# Fitting a helical minibinder to a bacterial dehydratase

The starting design was an 83-residue helical minibinder, set against a 3-hydroxyacyl-ACP dehydratase from Desulfovibrionaceae.

Target: MKLPVEAHAIIPHRDSMLLIRELTEAAEGRGTATARIGRNGIAVDESGGLDPLAFVELTAQTYAAVKGWELMQDGEEFPIGYLVGVQKFESLGTAKAGDELTIHVETVGQFEGFAVVEGAVRREETLLAELKIKLWVPEDGTEAPL

Starting binder: MSDYEEFEKILKEIQKILNKAGYKVDLFKDKEKKEKAFELYKEFKKATGGKPELYGKKKVQLFFLIMLNKIFKVKNLEKLLID

In silico complex, binder last:
């Protein structure tokens, strides 16, 4: 499977909960996704403004897409990942319906199915948010089978 | 437990967090807003395959904080999510 790939082909999120559109880059725990902010999105208010908490979900979904795509290259199924922490969140700018965003993620720590991920959300050249989040992907079969 | 009972249980937990943090909104006072919030909860649950707990407590909390901003117009909720 070659990039770019539509996110719905990689991650299980659907409908109003699928916030990213395409995974455009992915390698070695780093990646980039795109998102188009829809007026009827779950995190979009009556004025068309995007709740800055959506930047957390955008980052989490982008990491899930990177991880899912890497696993698919090895013929593995996508495991369910859990958002377990938000260690840092700097909201630096705003977004609204109609905006096209890019989300960059980089894995900066891993152990036992946990990942610490740095995220950056941009509209074109403008940095809107920087984040550090913690995710957990259960390692099925990593417990000794005996 | 029905979807509504699950929703109310989580909403009560969120109300306690809001109270401790000094917010003055009462999530249960406005019946119309609570009903709108429940409709969004059902949409969230459908979008997660009917099992939002599989995405973890932090994801559920994130959804409810987004819903509070959207439905109840409660602002500046980011600090409640940061560890």
């Amino acid at each position: 499977m070659k990039l770019p790939v539509e996110a719905h082909a990689i991650i299980p999120h659907r409908d109003s909960m699928l916030l990213i559109r395409e995974l455009t880059e992915a390698a070695e725990g780093r990646g980039t996704a795109t998102a188009r902010i829809g007026r009827n999105g779950i995190a979009v208010d009556e004025s068309g403004g995007l709740d800055p908490l959506a930047f957390v979900e955008l980052t989490a979904q982008t990491y899930a897409a990177v991880k899912g795509w890497e696993l698919m290259q090895d013929g593995e199924e996508f495991p369910i990942g859990y958002l377990v922490g938000v260690q840092k969140f700097e909201s630096l700018g705003t977004a609204k319906a109609g905006d096209e965003l890019t989300i960059h993620v980089e894995t900066v720590g891993q152990f036992e199915g946990f990942a610490v991920v740095e995220g950056a959300v941009r509209r074109e050249e403008t940095l809107l948010a920087e984040l550090k989040i913690k995710l957990w992907v259960p390692e099925d079969g990593t417990e000794a089978p005996l | 437990m029905s979807d509504y009972e699950e929703f109310e249980k989580i909403l009560k937990e969120i109300q306690k967090i809001l109270n401790k943090a000094g917010y003055k909104v009462d999530l249960f006072k406005d019946k119309e807003k609570k009903e709108k919030a429940f409709e969004l909860y059902k949409e969230f649950k459908k979008a997660t395959g009917g099992k939002p707990e599989l995405y973890g407590k932090k994801k559920v909390q994130l959804f409810f904080l987004i819903m509070l901003n959207k439905i109840f117009k409660v602002k500046n909720l980011e600090k409640l999510l940061i560890d």

The binder's second helix lay against the target's loops at S16, M17 and I42. Its third helix crossed the target's L53, V56 and E57, while its fourth helix and tail followed the strand from G85 to F89. Every structure and binding effect described here comes from computation rather than measurement.

## Around the target's M17 and I42

Predicted binding affinity following A47G/L54Y/K59A/F63W turned out higher. The binder's F63 had touched only the target's I42, whereas the larger W63 also reached M17 and L19 and hydrogen-bonded to E57. That may have made up for the salt bridge to E57 lost with K59. G47 formed a backbone hydrogen bond with the target's R14, and Y54 met its A144 and P145. No single mutation could take the credit, and all four entered the running best.

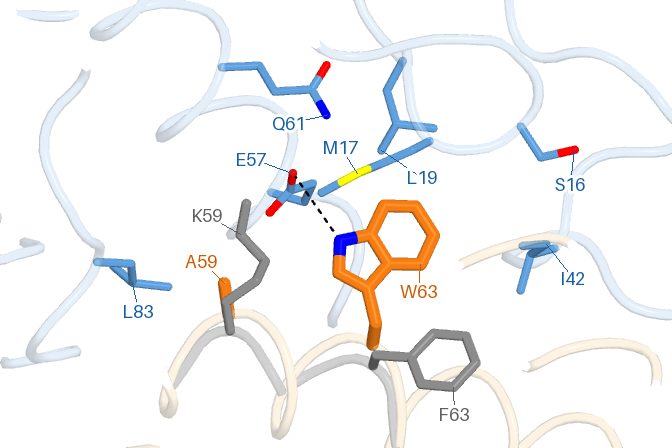
F63W and K59A near the target's M17, L19, I42 and E57, with old side chains in gray, new ones in orange and target residues in blue. In every panel, a dashed line is a polar contact in that particular model; the text counts only contacts that most of the models share.

What L40E did, basically, was reduce predicted binding sharply. Both leucine and glutamate only grazed the target's I42, but the binder's nearby E43 lost its hold on S16 and I42. A charge beside that hydrophobic residue may have unsettled the patch. L40 stayed.

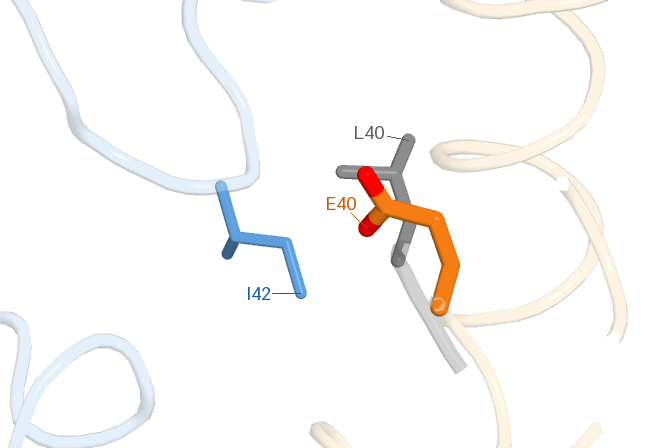
L40E beside the target's I42.

## The connecting loop and the third helix

Following E53Q, the binder was predicted to bind the target more tightly. Glutamate had made no lasting contact, while the neutral glutamine rested against the target's L146. That contact did not persist in later models, so shedding a negative charge near an acidic target may have mattered more. Q53 joined the running best.

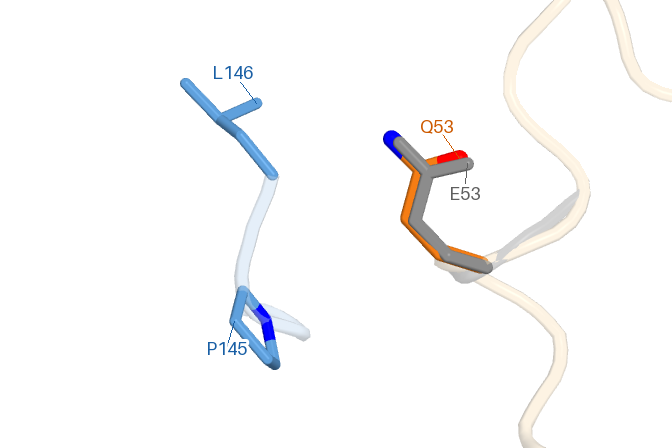
E53Q near the target's P145 and L146.

Modelled affinity following Y55F/I66F/N69K/E78I turned out far lower. Without its hydroxyl, the binder's residue 55 kept the target's M17 but lost P12 and H13. The other mutations looked reasonable: F66 added the target's A54, K69 traded a hydrogen bond to D51 for a salt bridge, and I78 added L53. However, the binder's L62 slipped off L53, so the new contacts may have come at the expense of the existing fit. The set was dropped.

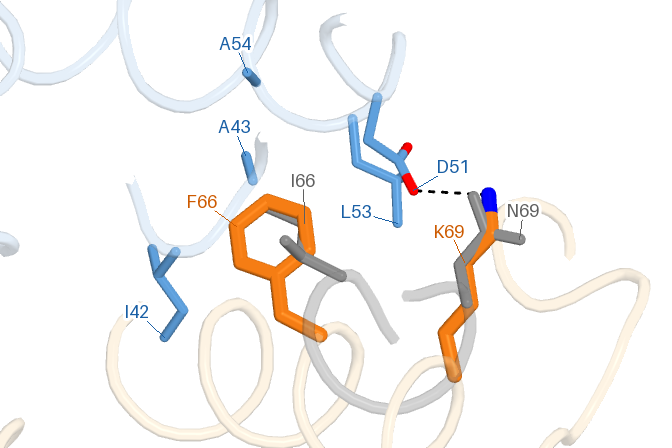
I66F and N69K among the target's I42, A43, D51, L53 and A54.

What Y55N/K58Q/K70S/I82V did was cut predicted binding heavily, and none of it was kept. Each mutation shortened a side chain that had been in use. The binder's Y55 had covered the target's P12, H13 and M17, K58 had lain along L83 and V84, K70 had hydrogen-bonded to the backbone of G41 and V44, and I82 had met F89. Their replacements only brushed the surface, probably for lack of reach.

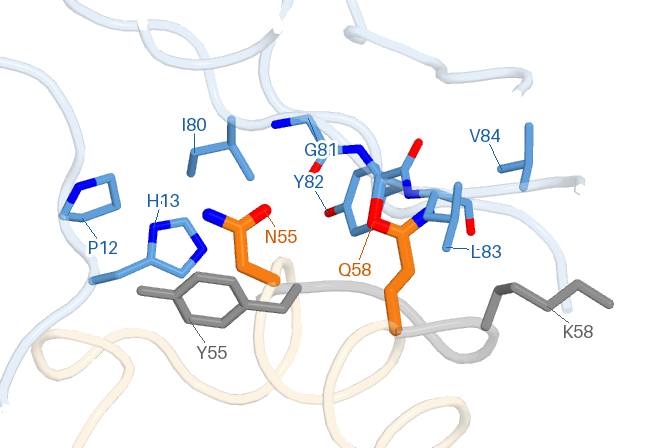
Y55N and K58Q near the target's P12, H13, Y82, L83 and V84.

Following E43I/F44A/Y54S/K70E, the binder was expected to bind much less tightly, and the set was discarded. The model could not place this variant reliably, so its contacts are unknown. Chemically, it removed the group on the binder's E43 that bonded to the target's S16, and the ring of F44 that covered M17. Glutamate at binder position 70 also could not donate the hydrogen bonds that lysine had.

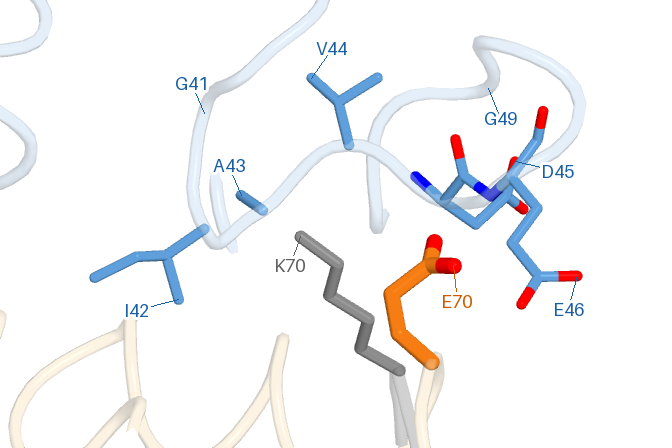
K70E, laid onto the earlier design's pose, near the target's G41, V44, D45 and E46.

## The target's F89 and G41 to V44 loop

Computed affinity following M67I/E78K turned out higher. The binder's residue 67 only skimmed the target's I42, before and after. K78 kept the contact that glutamate had made with the target's F89 and added a hydrogen bond to its backbone, something lysine's amine is well suited to. That is the likelier explanation, though the two mutations were not tested apart. Both were carried forward.

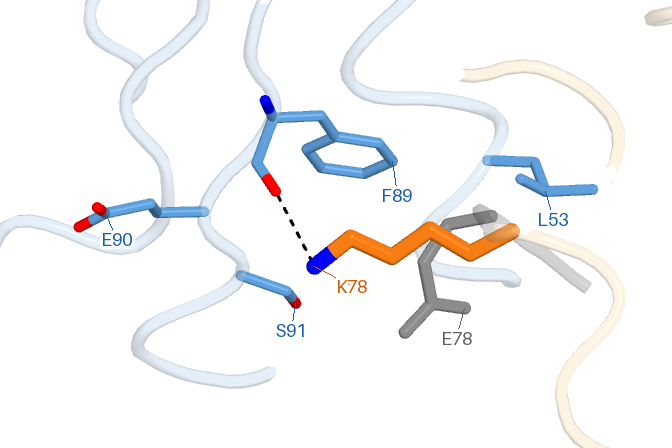
E78K beside the target's L53, F89, E90 and S91.

What K70L did was reduce predicted binding. Leucine settled against the target's A43 and D45, but had no way to replace lysine's hydrogen bonds to the backbone of G41 and V44. This loop seemed to reward a hydrogen-bond donor more than added hydrophobic surface, and the binder kept K70.

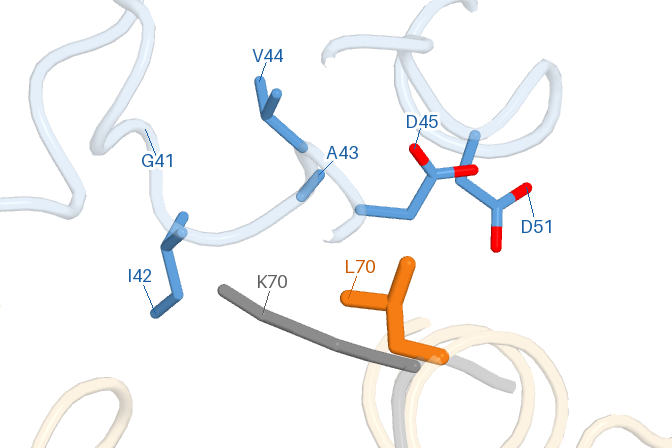
K70L along the target's loop from G41 to D45.

## The residues covering the target's M17

Following F44V, the binder was predicted to hold the target less tightly. Valine still touched the target's M17, but the binder's Y55 no longer did. The phenylalanine ring may have both covered the methionine and supported the neighboring residues around it. F44 was retained.

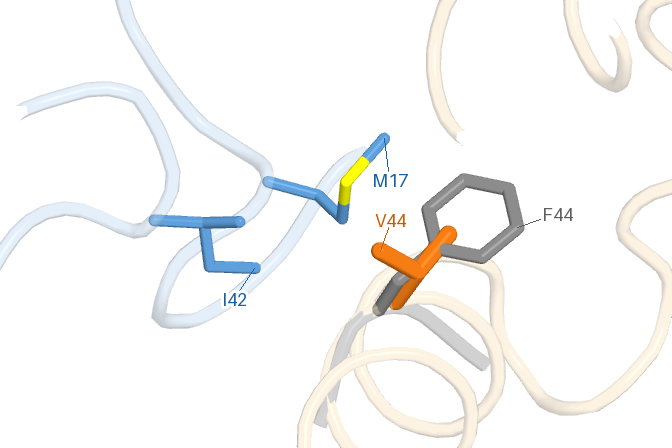
F44V next to the target's M17 and I42.

Predicted affinity following L40I/A59F turned out lower, so neither was adopted. I40 made firmer contact with the target's I42. F59 reached the target's M17 and E57, where alanine had only skirted L83. Meanwhile, the binder's T48 and Y55 both lost M17, suggesting that the new ring displaced useful neighbors from an already occupied spot.

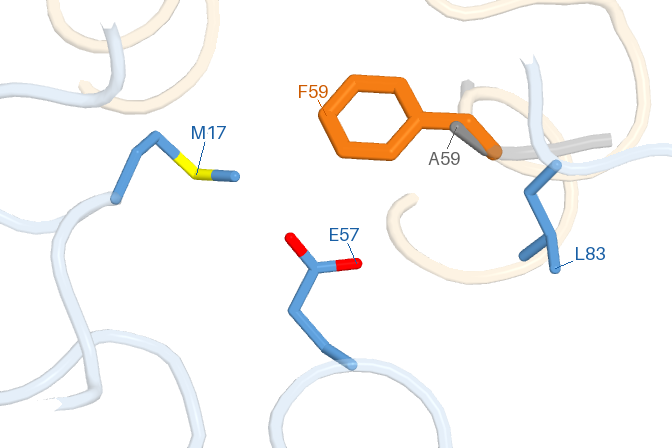
A59F among the target's M17, E57 and L83.

What E43Y/Q53V/Y54F/K58N did was weaken modelled binding greatly, and the binder shifted on the target. Y43 touched the target's S16 without glutamate's hydrogen bond. V53 found H13, but F54 left I80 and N58 largely gave up lysine's contact with L83 and V84. The binder's unmutated Y55 also lost P12, H13 and M17. With so much moving, no single cause stood out, and the running best was unchanged.

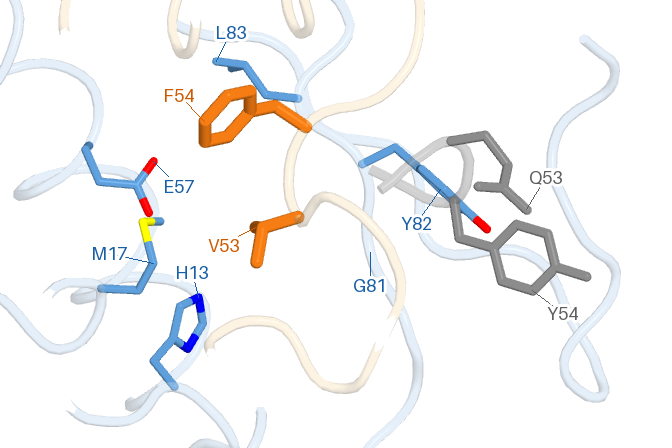
Y54F and Q53V near the target's H13, M17, Y82 and L83, with the old binder laid onto the new pose.

## The tail and the hydrophobic center

Following Y54F/D83N, the binder was predicted to bind about as tightly as the running best, which stayed in place. F54 exchanged the target's I80 for E143. N83 lost some contact with the target's G85 and V86 but preserved both hydrogen bonds to the V86 backbone. The tail's grip therefore seemed not to require a negative charge.

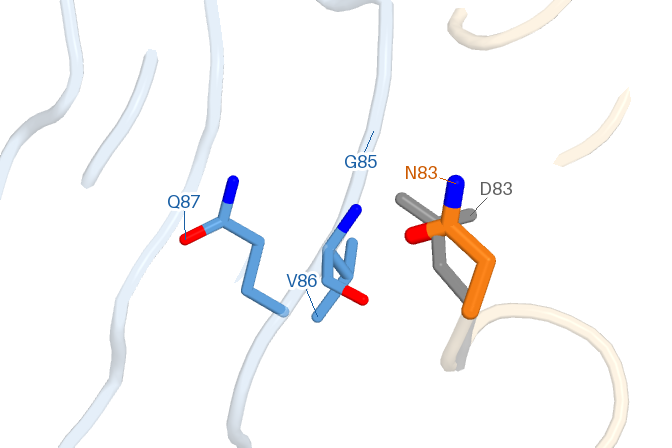
D83N beside the target's G85, V86 and Q87.

Computed affinity following F44W/G47I/L62Q/L81M turned out far lower, with no trustworthy placement of the binder, and the set was dropped. The binder's L62 had sat against the target's L53, V56 and E57, and L81 against L53. A polar glutamine could have disrupted that mostly hydrophobic center. Equally, the bulkier W44 and I47 could have crowded the target's loop around R14 and M17.

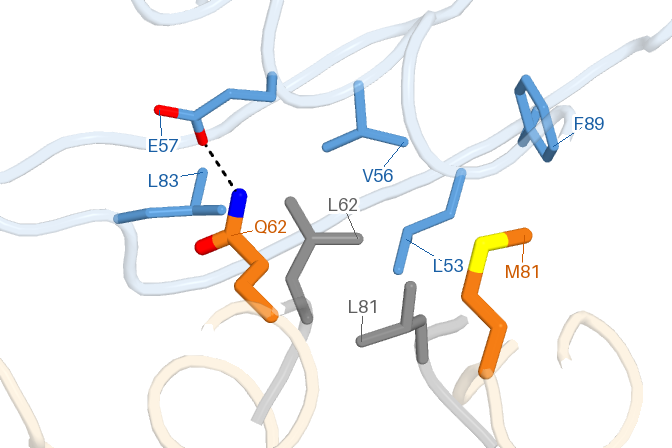
L62Q and L81M near the target's L53, V56, E57 and F89.

## The end of the second helix

What G47S/Y55M/G56K/N69L did was lower predicted binding steeply and move the binder out of its earlier position. S47 kept the backbone bond to the target's R14 and touched M17. M55, K56 and L69 found no stable partners, which cost the tyrosine's contacts with the target's P12, H13 and M17 and the asparagine's hydrogen bond to D51. Serine itself could not be blamed on this evidence, but none of the four was kept.

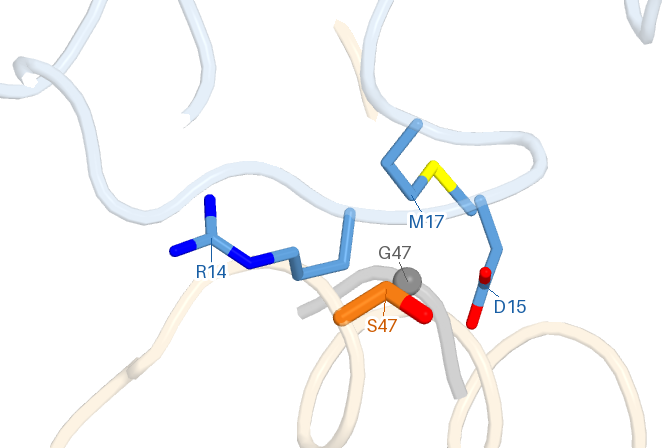
G47S beside the target's R14, D15 and M17.

Following G47E, the binder was expected to bind far less tightly. Glutamate made new hydrogen bonds to the target's S16 and M17, but the backbone bond to R14 disappeared and a negative charge now sat close to the target's D15. The binder's T48 also lost M17. Repulsion and crowding probably outweighed the new bonds, and G47 remained.

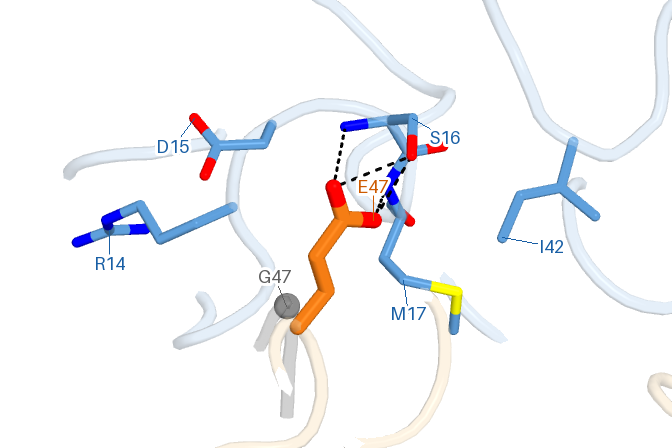
G47E against the target's R14, D15, S16 and M17.

## The edges near the target's I80 and L53

Modelled affinity following Y54I turned out essentially unchanged. Isoleucine leaned on the target's I80 as tyrosine had, and the binder's Y55 gained a backbone hydrogen bond to L83 without any clear benefit. An aromatic ring appeared unnecessary here, though the running best kept Y54.

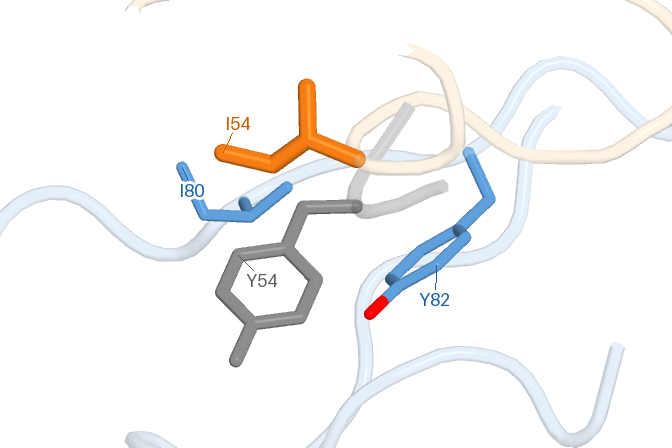
Y54I near the target's I80 and Y82.

What L65Q did was reduce predicted binding, and it was not adopted. Leucine had made only glancing contact with the target's L53, as glutamine did with D51 and L53. The contacts did not explain the loss, though leucine may have helped stabilize the binder's own fold.

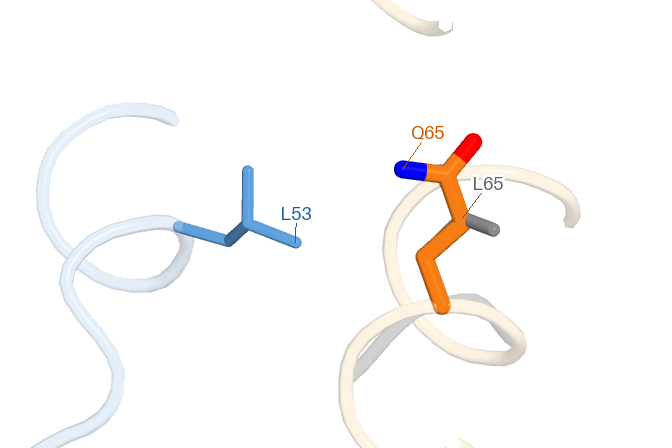
L65Q beside the target's L53.

## What this target wants from a binder

The best design overall carried A47G/E53Q/L54Y/K59A/F63W/M67I/E78K. It was predicted to bind far better than the start, with a confidently modelled interface.

Final binder: MSDYEEFEKILKEIQKILNKAGYKVDLFKDKEKKEKAFELYKEFKKGTGGKPQYYGKKAVQLWFLIILNKIFKVKNLKKLLID

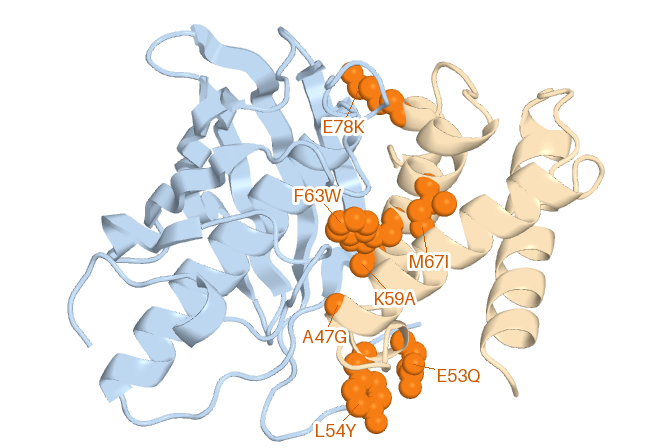
The final complex, with the target in pale blue, the binder in pale orange and the side chains that differ from the start as orange spheres.

The predictions favored a hydrophobic center, with the binder's L62, I66 and L81 around the target's L53, and W63 spanning M17, L19, I42 and E57. They also favored aromatic cover for the target's M17, supplied by F44 and Y55. The evidence for several of these positions came only from grouped mutations.

Around that center, the favored designs bonded to the target's backbone: G47 to R14, K70 to G41 and V44, K78 to F89, and D83 to V86. The binder's E43 and N69 added hydrogen bonds to the target's S16 and D51, while K58 and I82 lay along its strand. Binder position 53 did better with glutamine than glutamate, position 54 tolerated other hydrophobic residues, and position 83 accepted asparagine.

The predictions argued against glutamate at binder positions 40 and 47, a smaller residue at 44, leucine in place of the donor at 70, glutamine at 65, and probably a large ring at 59. New contacts tended not to pay when they displaced the ones already holding the binder in place.